Side-chain substitutions in a nanobody against an AraC family regulator

The surface this nanobody covers is a patch of β-strands, bordered by loops and a short stretch of helix, on an AraC family transcriptional regulator from Novosphingobium. All structures and outcomes here are computed predictions, untested in the laboratory.

The target sequence, possibly a single domain, is: MFRDAPRASRPARHHRTAGERLWHALSALAGARAILVSQRETPWASVTFSGARHSFTLRFDEAEAIEDGEHLIAVLPDHPFHIPGHLVADASVARADHTLLPAPRLELDIDILLLEAS

The starting nanobody is: QVQLVESGGGLVQPGGSLRLSCAASGFLLSSYLMTWVRQAPGKGPEWIAVINIGADIGRTDSTKGRFTISRDNAKNTLYLQMTSLKPEDTALYYCAKVDGKTLEILYRGPGTQVTVSS

The predicted pose of the binder on its target:
Amino acid sequence: MFRDAPRASRPARHHRTAGERLWHALSALAGARAILVSQRETPWASVTFSGARHSFTLRFDEAEAIEDGEHLIAVLPDHPFHIPGHLVADASVARADHTLLPAPRLELDIDILLLEAS
Amino acid sequence: QVQLVESGGGLVQPGGSLRLSCAASGFLLSSYLMTWVRQAPGKGPEWIAVINIGADIGRTDSTKGRFTISRDNAKNTLYLQMTSLKPEDTALYYCAKVDGKTLEILYRGPGTQVTVSS
Repeated sequence: MFRDAPRASRPARHHRTAGERLWHALSALAGARAILVSQRETPWASVTFSGARHSFTLRFDEAEAIEDGEHLIAVLPDHPFHIPGHLVADASVARADHTLLPAPRLELDIDILLLEAS
Repeated sequence: QVQLVESGGGLVQPGGSLRLSCAASGFLLSSYLMTWVRQAPGKGPEWIAVINIGADIGRTDSTKGRFTISRDNAKNTLYLQMTSLKPEDTALYYCAKVDGKTLEILYRGPGTQVTVSS
């Protein structure tokens, strides 16, 4: 299969989770050639705040997709996400692995910390 | 050196309005997650409103939209506009610089007292 991995399509208008909204926003930034390898949500809190860390692993195969991934690295920290009911506290690339064999590939781990702002 | 100095508190009647200010020095407000927190006698700290690097805001549900955070980057000053004040809003209000990766408060000001009394 040469298509991107299935992205979460927009669910019925009443049911999108914060993680689904975040993936929708991130995938728009990453481009259609980005492949979502995994997405995980881990609860996170401090004394004052609560939220969740959303961890995405994205893969970019071949030169054109790799350029999309490198663009994502450059713009992610300053990107103005808008996720209803939540606030992005931080967005960062935690890991970037570029391999050449058997074919060029870039893999990114992206962590986005969402604060619950109900 | 990092400094946050709040002002604008005082005694106000129920239904009144106040605007709190937080003057920052030693760092740029626009580069950090910033919050207003209140602490009433005998209670733990309660975050009220938060603003991120991209200027998106979040509010705690308990204030029912009566309090709005904003910032003026040219003056390096954070604001809290409070309206329809109630006796239960009586507290020490302080601004704080927050680490977006941990949600820990890195630095807070001494605070300004708001007392709502009939």

Numbering runs sequentially along each chain and follows no antibody scheme. Each mutant is compared with the parent, the best design so far, which stays the same unless a replacement is stated.

The first mutant is K101Y/E104L, in the binder's CDR3 loop. Lys101 forms a salt bridge with target Asp90 and hydrogen bonds with target Ser92 and Arg53, while Glu104 grazes target Ser46. The pair is predicted to be very harmful. No reliable binding pose emerges, plausibly because tyrosine cannot supply the charge that complements Asp90.

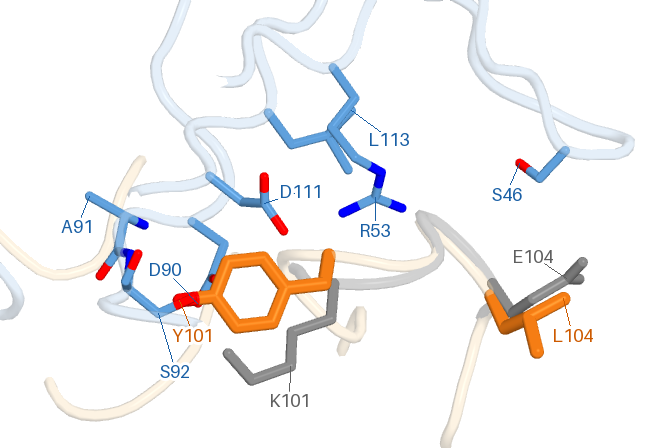
K101Y/E104L overlaid on the parent's pose near target Ser46, Arg53 and Asp90, with old side chains gray, new ones orange and target residues blue. The close-ups each come from a single predicted structure, whose polar contacts are dashed; the discussion ignores those that don't recur across predictions.

In G100K/T102S, the binder's Gly100 lies at the edge of target Ala89, Asp90 and Leu113, and Thr102 hydrogen-bonds through its backbone to target Trp44. These substitutions are predicted to diminish binding sharply. The nanobody's placement becomes uncertain; the loop may need glycine's small size or threonine's branching to hold its shape.

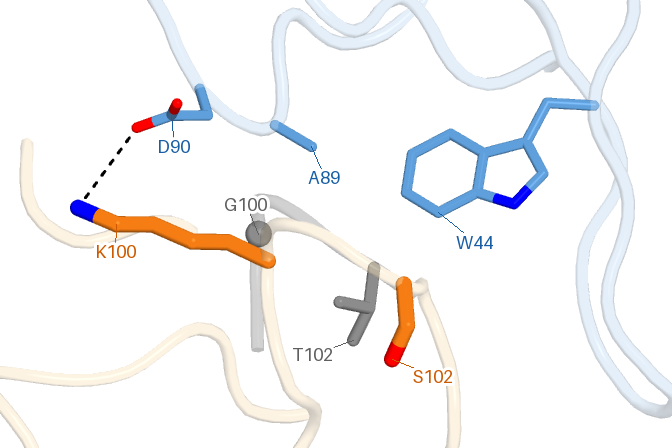
G100K/T102S with target Trp44, Ala89 and Asp90.

L33F/L103Y makes two binder leucines aromatic. Leu33 in CDR1 rests on target Ala89, and Leu103 nestles against target Trp44, Phe49 and Leu113. The change is predicted to be very harmful, leaving no dependable pose. Either rigid ring could be too bulky for its site.

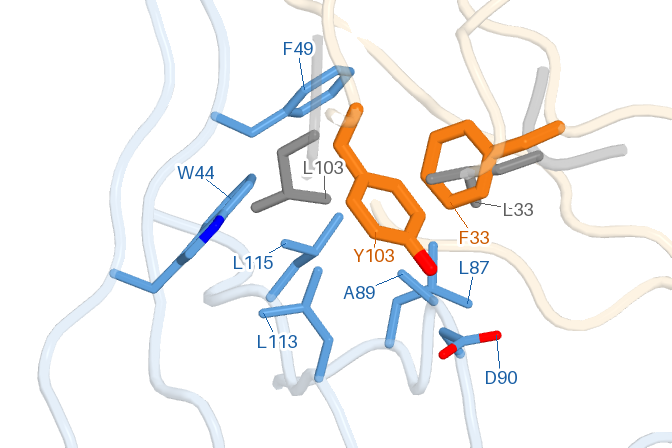
L33F/L103Y with target Trp44, Phe49, Ala89 and Leu113.

N52F/I105K alters Asn52 in CDR2, which touches target Leu87 and hydrogen-bonds to the backbone of target Val88, and Ile105, which brushes target Thr48. Predicted binding diminishes steeply, and the complex cannot be modelled with confidence. Phenylalanine's inability to make that hydrogen bond is one likely cause.

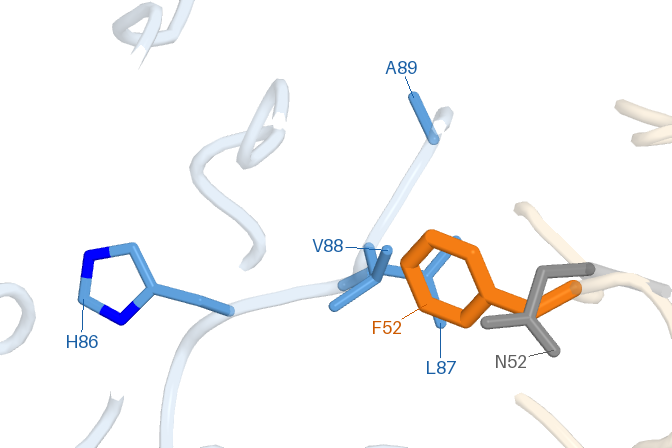
N52F overlaid on the parent's pose beside target Leu87 and Val88.

In S31K/G58L, the binder's Ser31 has no lasting contact, and Gly58 only skims target Leu87 and Ala117. This mutant is predicted to boost binding greatly and becomes the parent. Leu58 spreads across target Gly85, His86, Leu87, Leu115, Glu116 and Ala117. Nearby, binder Val50 reaches target Phe49, and binder Asp56 hydrogen-bonds to target His82. Since Lys31 finds no steady partner, leucine filling a vacant space is the likelier explanation, though neither substitution is tested alone.

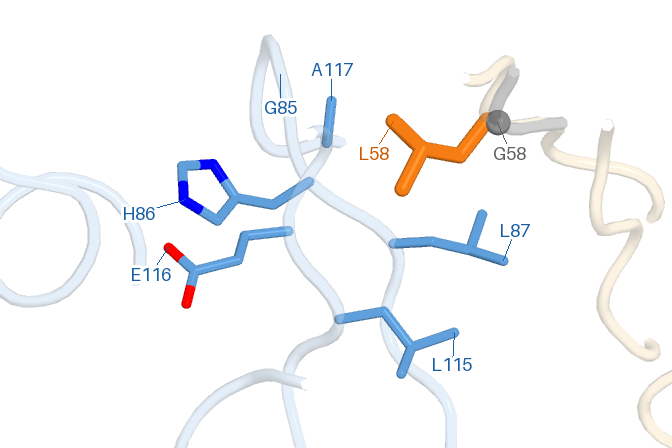
G58L with target Gly85 to Leu87 and Leu115 to Ala117.

L33M/L58K replaces that new leucine along with Leu33, the neighbor of target Ala89. Together they are predicted to be harmful. Met33 extends to target Phe49, Leu87 and Leu115, but Lys58 retains only Leu87 and Ala117. The packing lost at position 58 may outweigh the gain at 33.

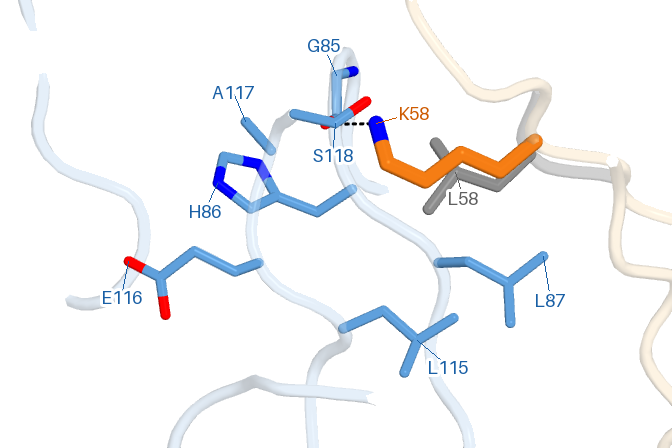
L58K with target His86, Leu87, Leu115 and Ala117.

N52I/K101H changes the binder's polar links to target Val88 and Asp90, and is predicted to diminish binding severely. Ile52 still touches target Leu87 but loses the bond to Val88, while His101 hydrogen-bonds to Asp90 without a salt bridge. A mostly neutral histidine is probably a poor stand-in for lysine.

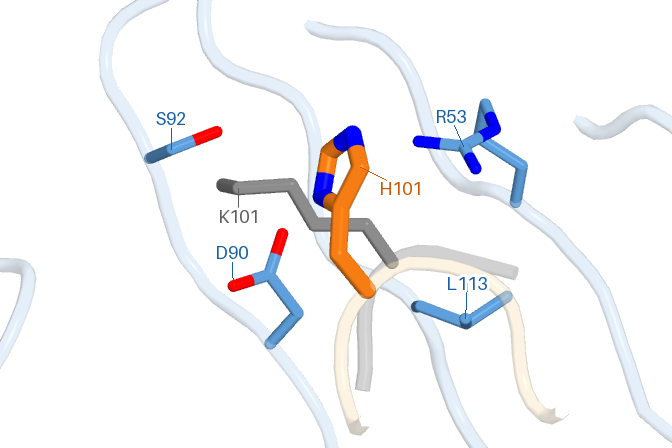
K101H with target Arg53, Asp90 and Ser92.

L33S/T102N involves the binder residues that meet target Ala89 and Trp44. It is predicted to be very harmful. Yet Ser33 hydrogen-bonds to the Ala89 backbone, and Asn102 keeps its backbone bond to Trp44 and adds packing, so the contacts do not readily explain the result.

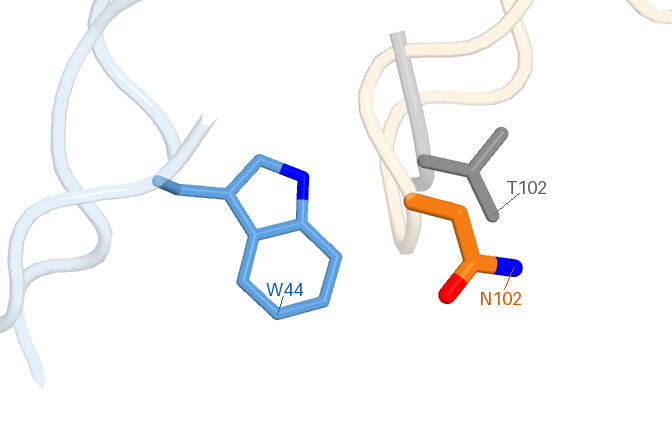
T102N beside target Trp44.

L33P/R59G again replaces the leucine on target Ala89, together with Arg59, which lightly touches target Ala117. The mutant is predicted to diminish binding. Pro33 makes no stable contact, and the CDR3 backbone bonds to target Arg53 and Trp44 disappear, suggesting a disturbance that spreads between loops.

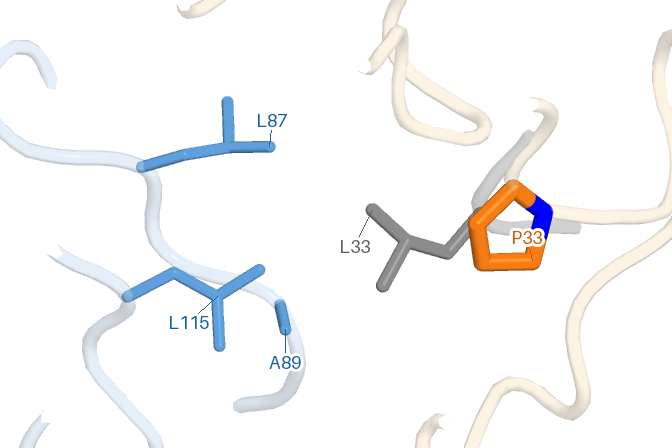
L33P with target Leu87, Ala89 and Leu115.

L33G/L58D exchanges the leucines lying on target Ala89 and on the patch around target Leu87 and Leu115. The predicted effect is very harmful, with no trustworthy pose. Glycine probably leaves a gap, and aspartate would be costly to bury against hydrophobic side chains.

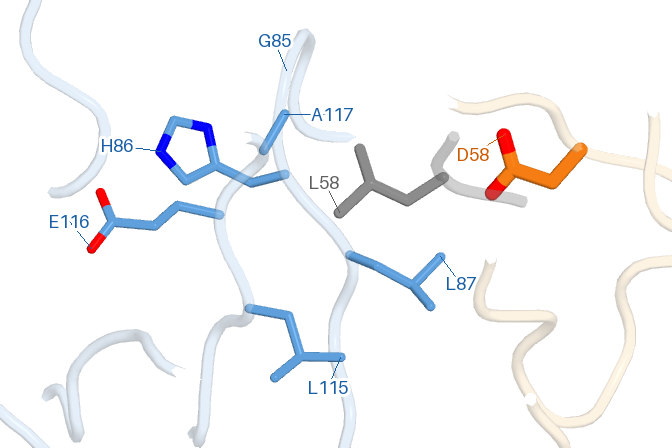
L58D overlaid on the parent's pose near target Leu87, Leu115 and Glu116.

In I53F/L103N, binder Ile53 sits loosely by target Pro77 and Asp78, while Leu103 in this parent contacts target Trp44, Phe49, Leu113 and Leu115. The pair is predicted to diminish binding greatly. Phe53 settles on Asp78, but Asn103 loses both target leucines, and the CDR3 backbone releases target Arg53 and Trp44. A short polar amide seems ill suited to this hydrophobic site.

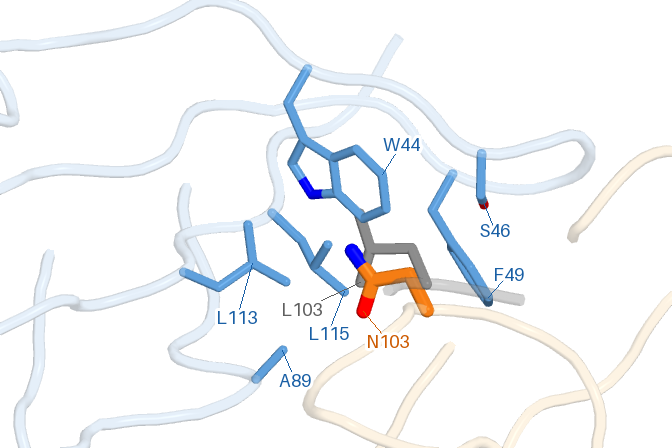
L103N with target Trp44, Phe49, Leu113 and Leu115.

I51S/L103W changes the same leucine and Ile51, a marginal neighbor of target Leu87. It is predicted to be very harmful. Trp103 makes broad contact, now including target Leu87 and Ala89, but the nanobody shifts, and its Leu33, Trp47 and Val50 come off target Ala89, Thr48 and Phe49, respectively. The large ring may fit only by displacing its neighbors.

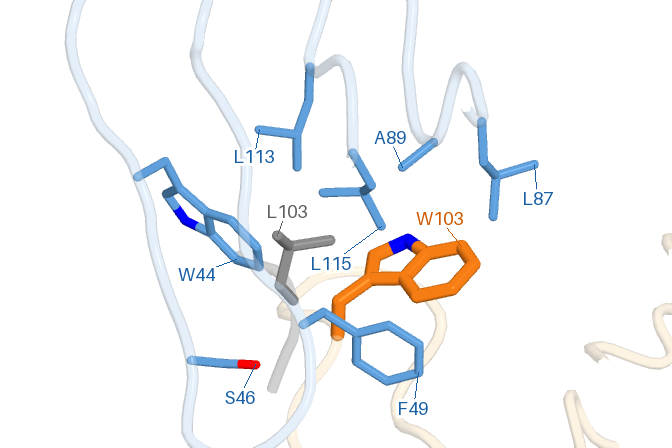
L103W with target Trp44, Phe49, Leu87 and Ala89.

I51N/K101T alters Ile51, near target Leu87, and the lysine paired with target Asp90. Binding is predicted to diminish drastically, and no convincing pose remains. Loss of the salt bridge would fit the other Lys101 mutants, although a polar residue at 51 might also unsettle the nanobody's fold.

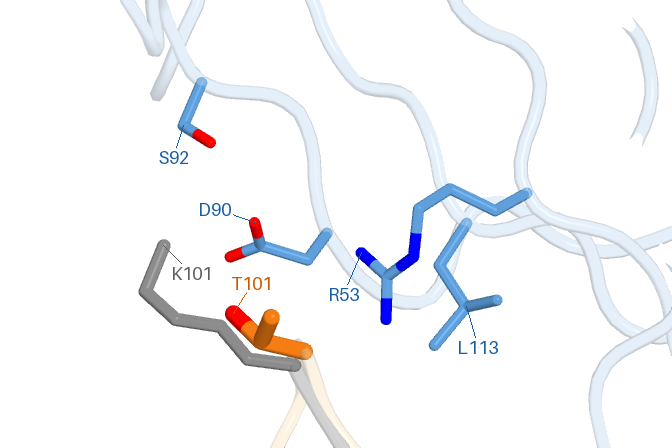
K101T overlaid on the parent's pose near target Arg53, Asp90 and Ser92.

N52F/L58A replaces two CDR2 residues that share target Leu87, with Asn52 also bonding to target Val88. The combination is predicted to be very harmful and leaves the binding mode unresolved. Presumably the hydrogen bond is forfeited, and alanine is too short to cover what leucine does.

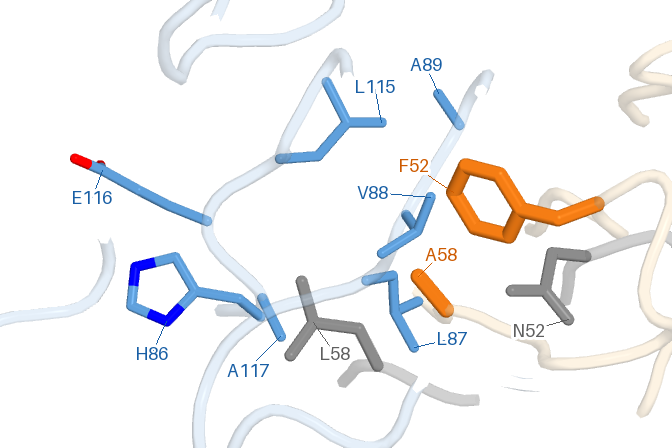
N52F/L58A with target Leu87, Val88 and Leu115.

L58V/L103Y changes two binder leucines that both touch target Leu115. It is predicted to diminish binding strongly. Val58 keeps only target Leu87 and Ala117, and Tyr103 loses target Phe49 and Leu115. New hydrogen bonds from binder Glu104 to the target backbone at Val47 and Thr48 apparently cannot compensate.

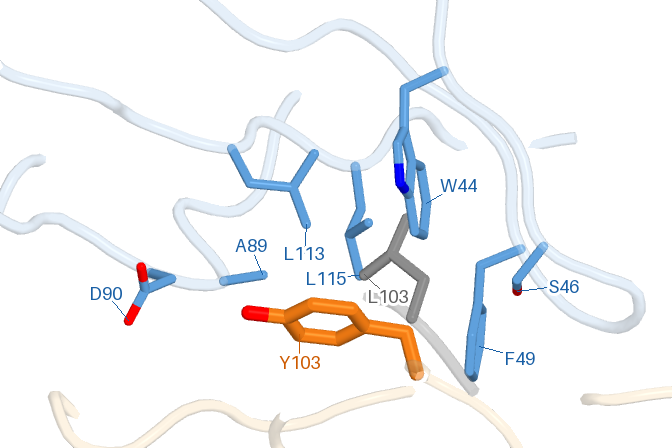
L103Y with target Trp44, Phe49, Leu113 and Leu115.

T102L/I105R acts on Thr102, whose backbone bonds to target Trp44, and Ile105, at the fringe of target Thr48. This mutant is predicted to be very harmful. Leu102 loses that bond, Arg105 finds no steady partner, and binder Lys101 loses its backbone bond to target Arg53. Threonine may help shape the loop, as every mutant replacing it fares poorly.

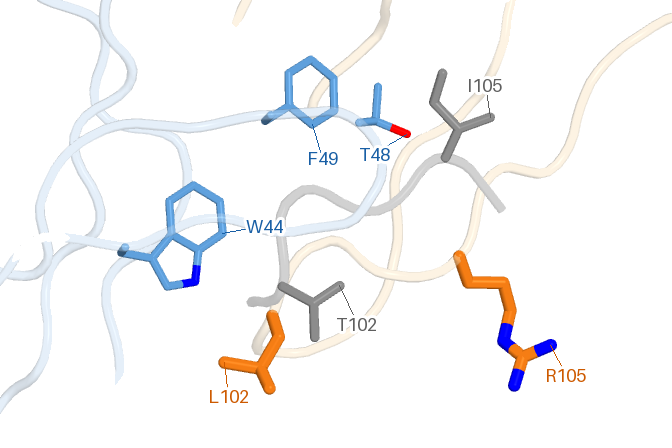
T102L/I105R with target Trp44, Thr48 and Phe49.

In I57L/E104N, the original residues make only glancing contact with target Leu87 and Ser46, respectively. The substitutions are predicted to be harmless but offer no clear gain, so the parent stays. Both contacts remain faint, suggesting that these side chains contribute little to the interface.

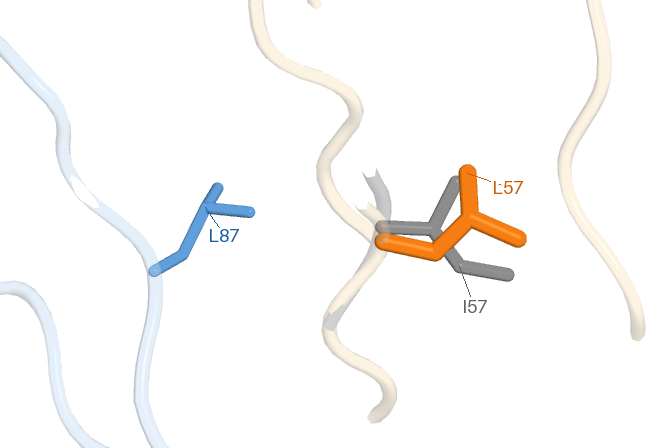
I57L beside target Leu87.

I53K/D99N changes Ile53, loosely adjoining target Pro77 and Asp78, and Asp99, which has no regular target contact. The mutant is predicted to be helpful and becomes the parent. Lys53 forms a salt bridge with Asp78 and hydrogen-bonds to the Pro77 backbone, although binder Asp56 loses its bond to target His82. Engaging the helix is a plausible reason, but Asn99 may contribute indirectly.

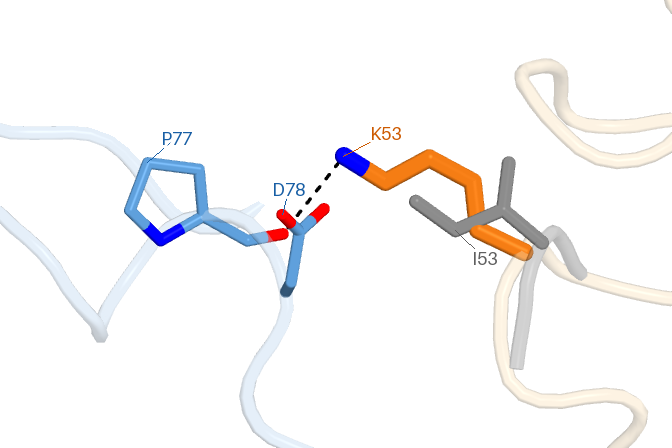
I53K with target Pro77 and Asp78.

K53L/L103M replaces that helix-bound lysine and the leucine seated against target Trp44, Phe49, Leu113 and Leu115. It is predicted to boost binding, and both substitutions are kept. In a shifted pose, Leu53 lies against target Asp78 and Pro80, while binder Lys31 takes over the salt bridge to Asp78. Met103 retains Trp44, Phe49 and Leu115, and binder Asp56 bonds to target His82 and the backbone of target Ile83. Some packing is lost, including binder Thr35 on target Phe49. Flexible methionine may accommodate the shift, but the two effects cannot be separated.

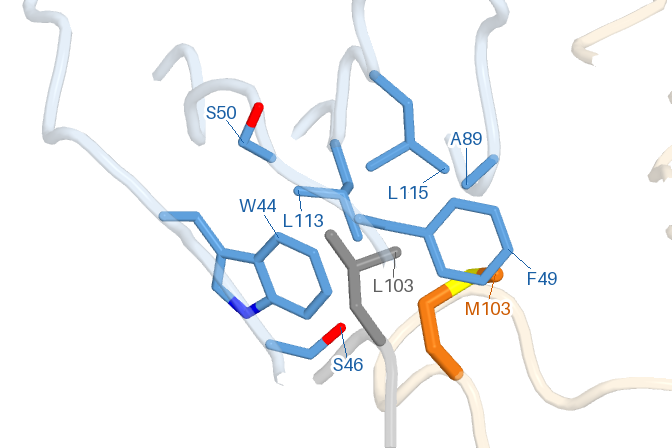
L103M with target Trp44, Phe49, Leu113 and Leu115.

The best design overall carries S31K/I53L/G58L/D99N/L103M. Its interface is modelled with confidence, and it is predicted to bind far better than the start. Its sequence is: QVQLVESGGGLVQPGGSLRLSCAASGFLLSKYLMTWVRQAPGKGPEWIAVINLGADILRTDSTKGRFTISRDNAKNTLYLQMTSLKPEDTALYYCAKVNGKTMEILYRGPGTQVTVSS

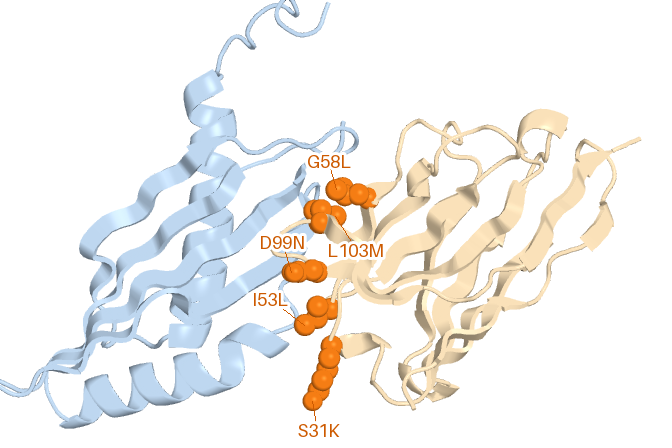
The final complex, with the target pale blue, the binder pale orange and side chains that differ from the start as orange spheres.

The predictions favor a binder that covers this target's hydrophobic surface with medium-sized nonpolar side chains: leucine at 58 over target Leu87 and Leu115, methionine or leucine at 103 against target Trp44 and Phe49, and leucine at 33 on target Ala89. Binder Trp47 and Val50 add to this core. Around it, the predictions favor Lys101 paired with target Asp90, Asn52 bonded to the backbone of target Val88, and Asp56 reaching target His82. A lysine should face target Asp78, preferably from position 31 with leucine at 53.

Because the substitutions come in pairs, the cautions for individual positions are inferences. The predictions disfavor aromatic or short polar residues at 103, charged or smaller residues at 58, and replacing the binder's Leu33, Asn52, Lys101 or Thr102.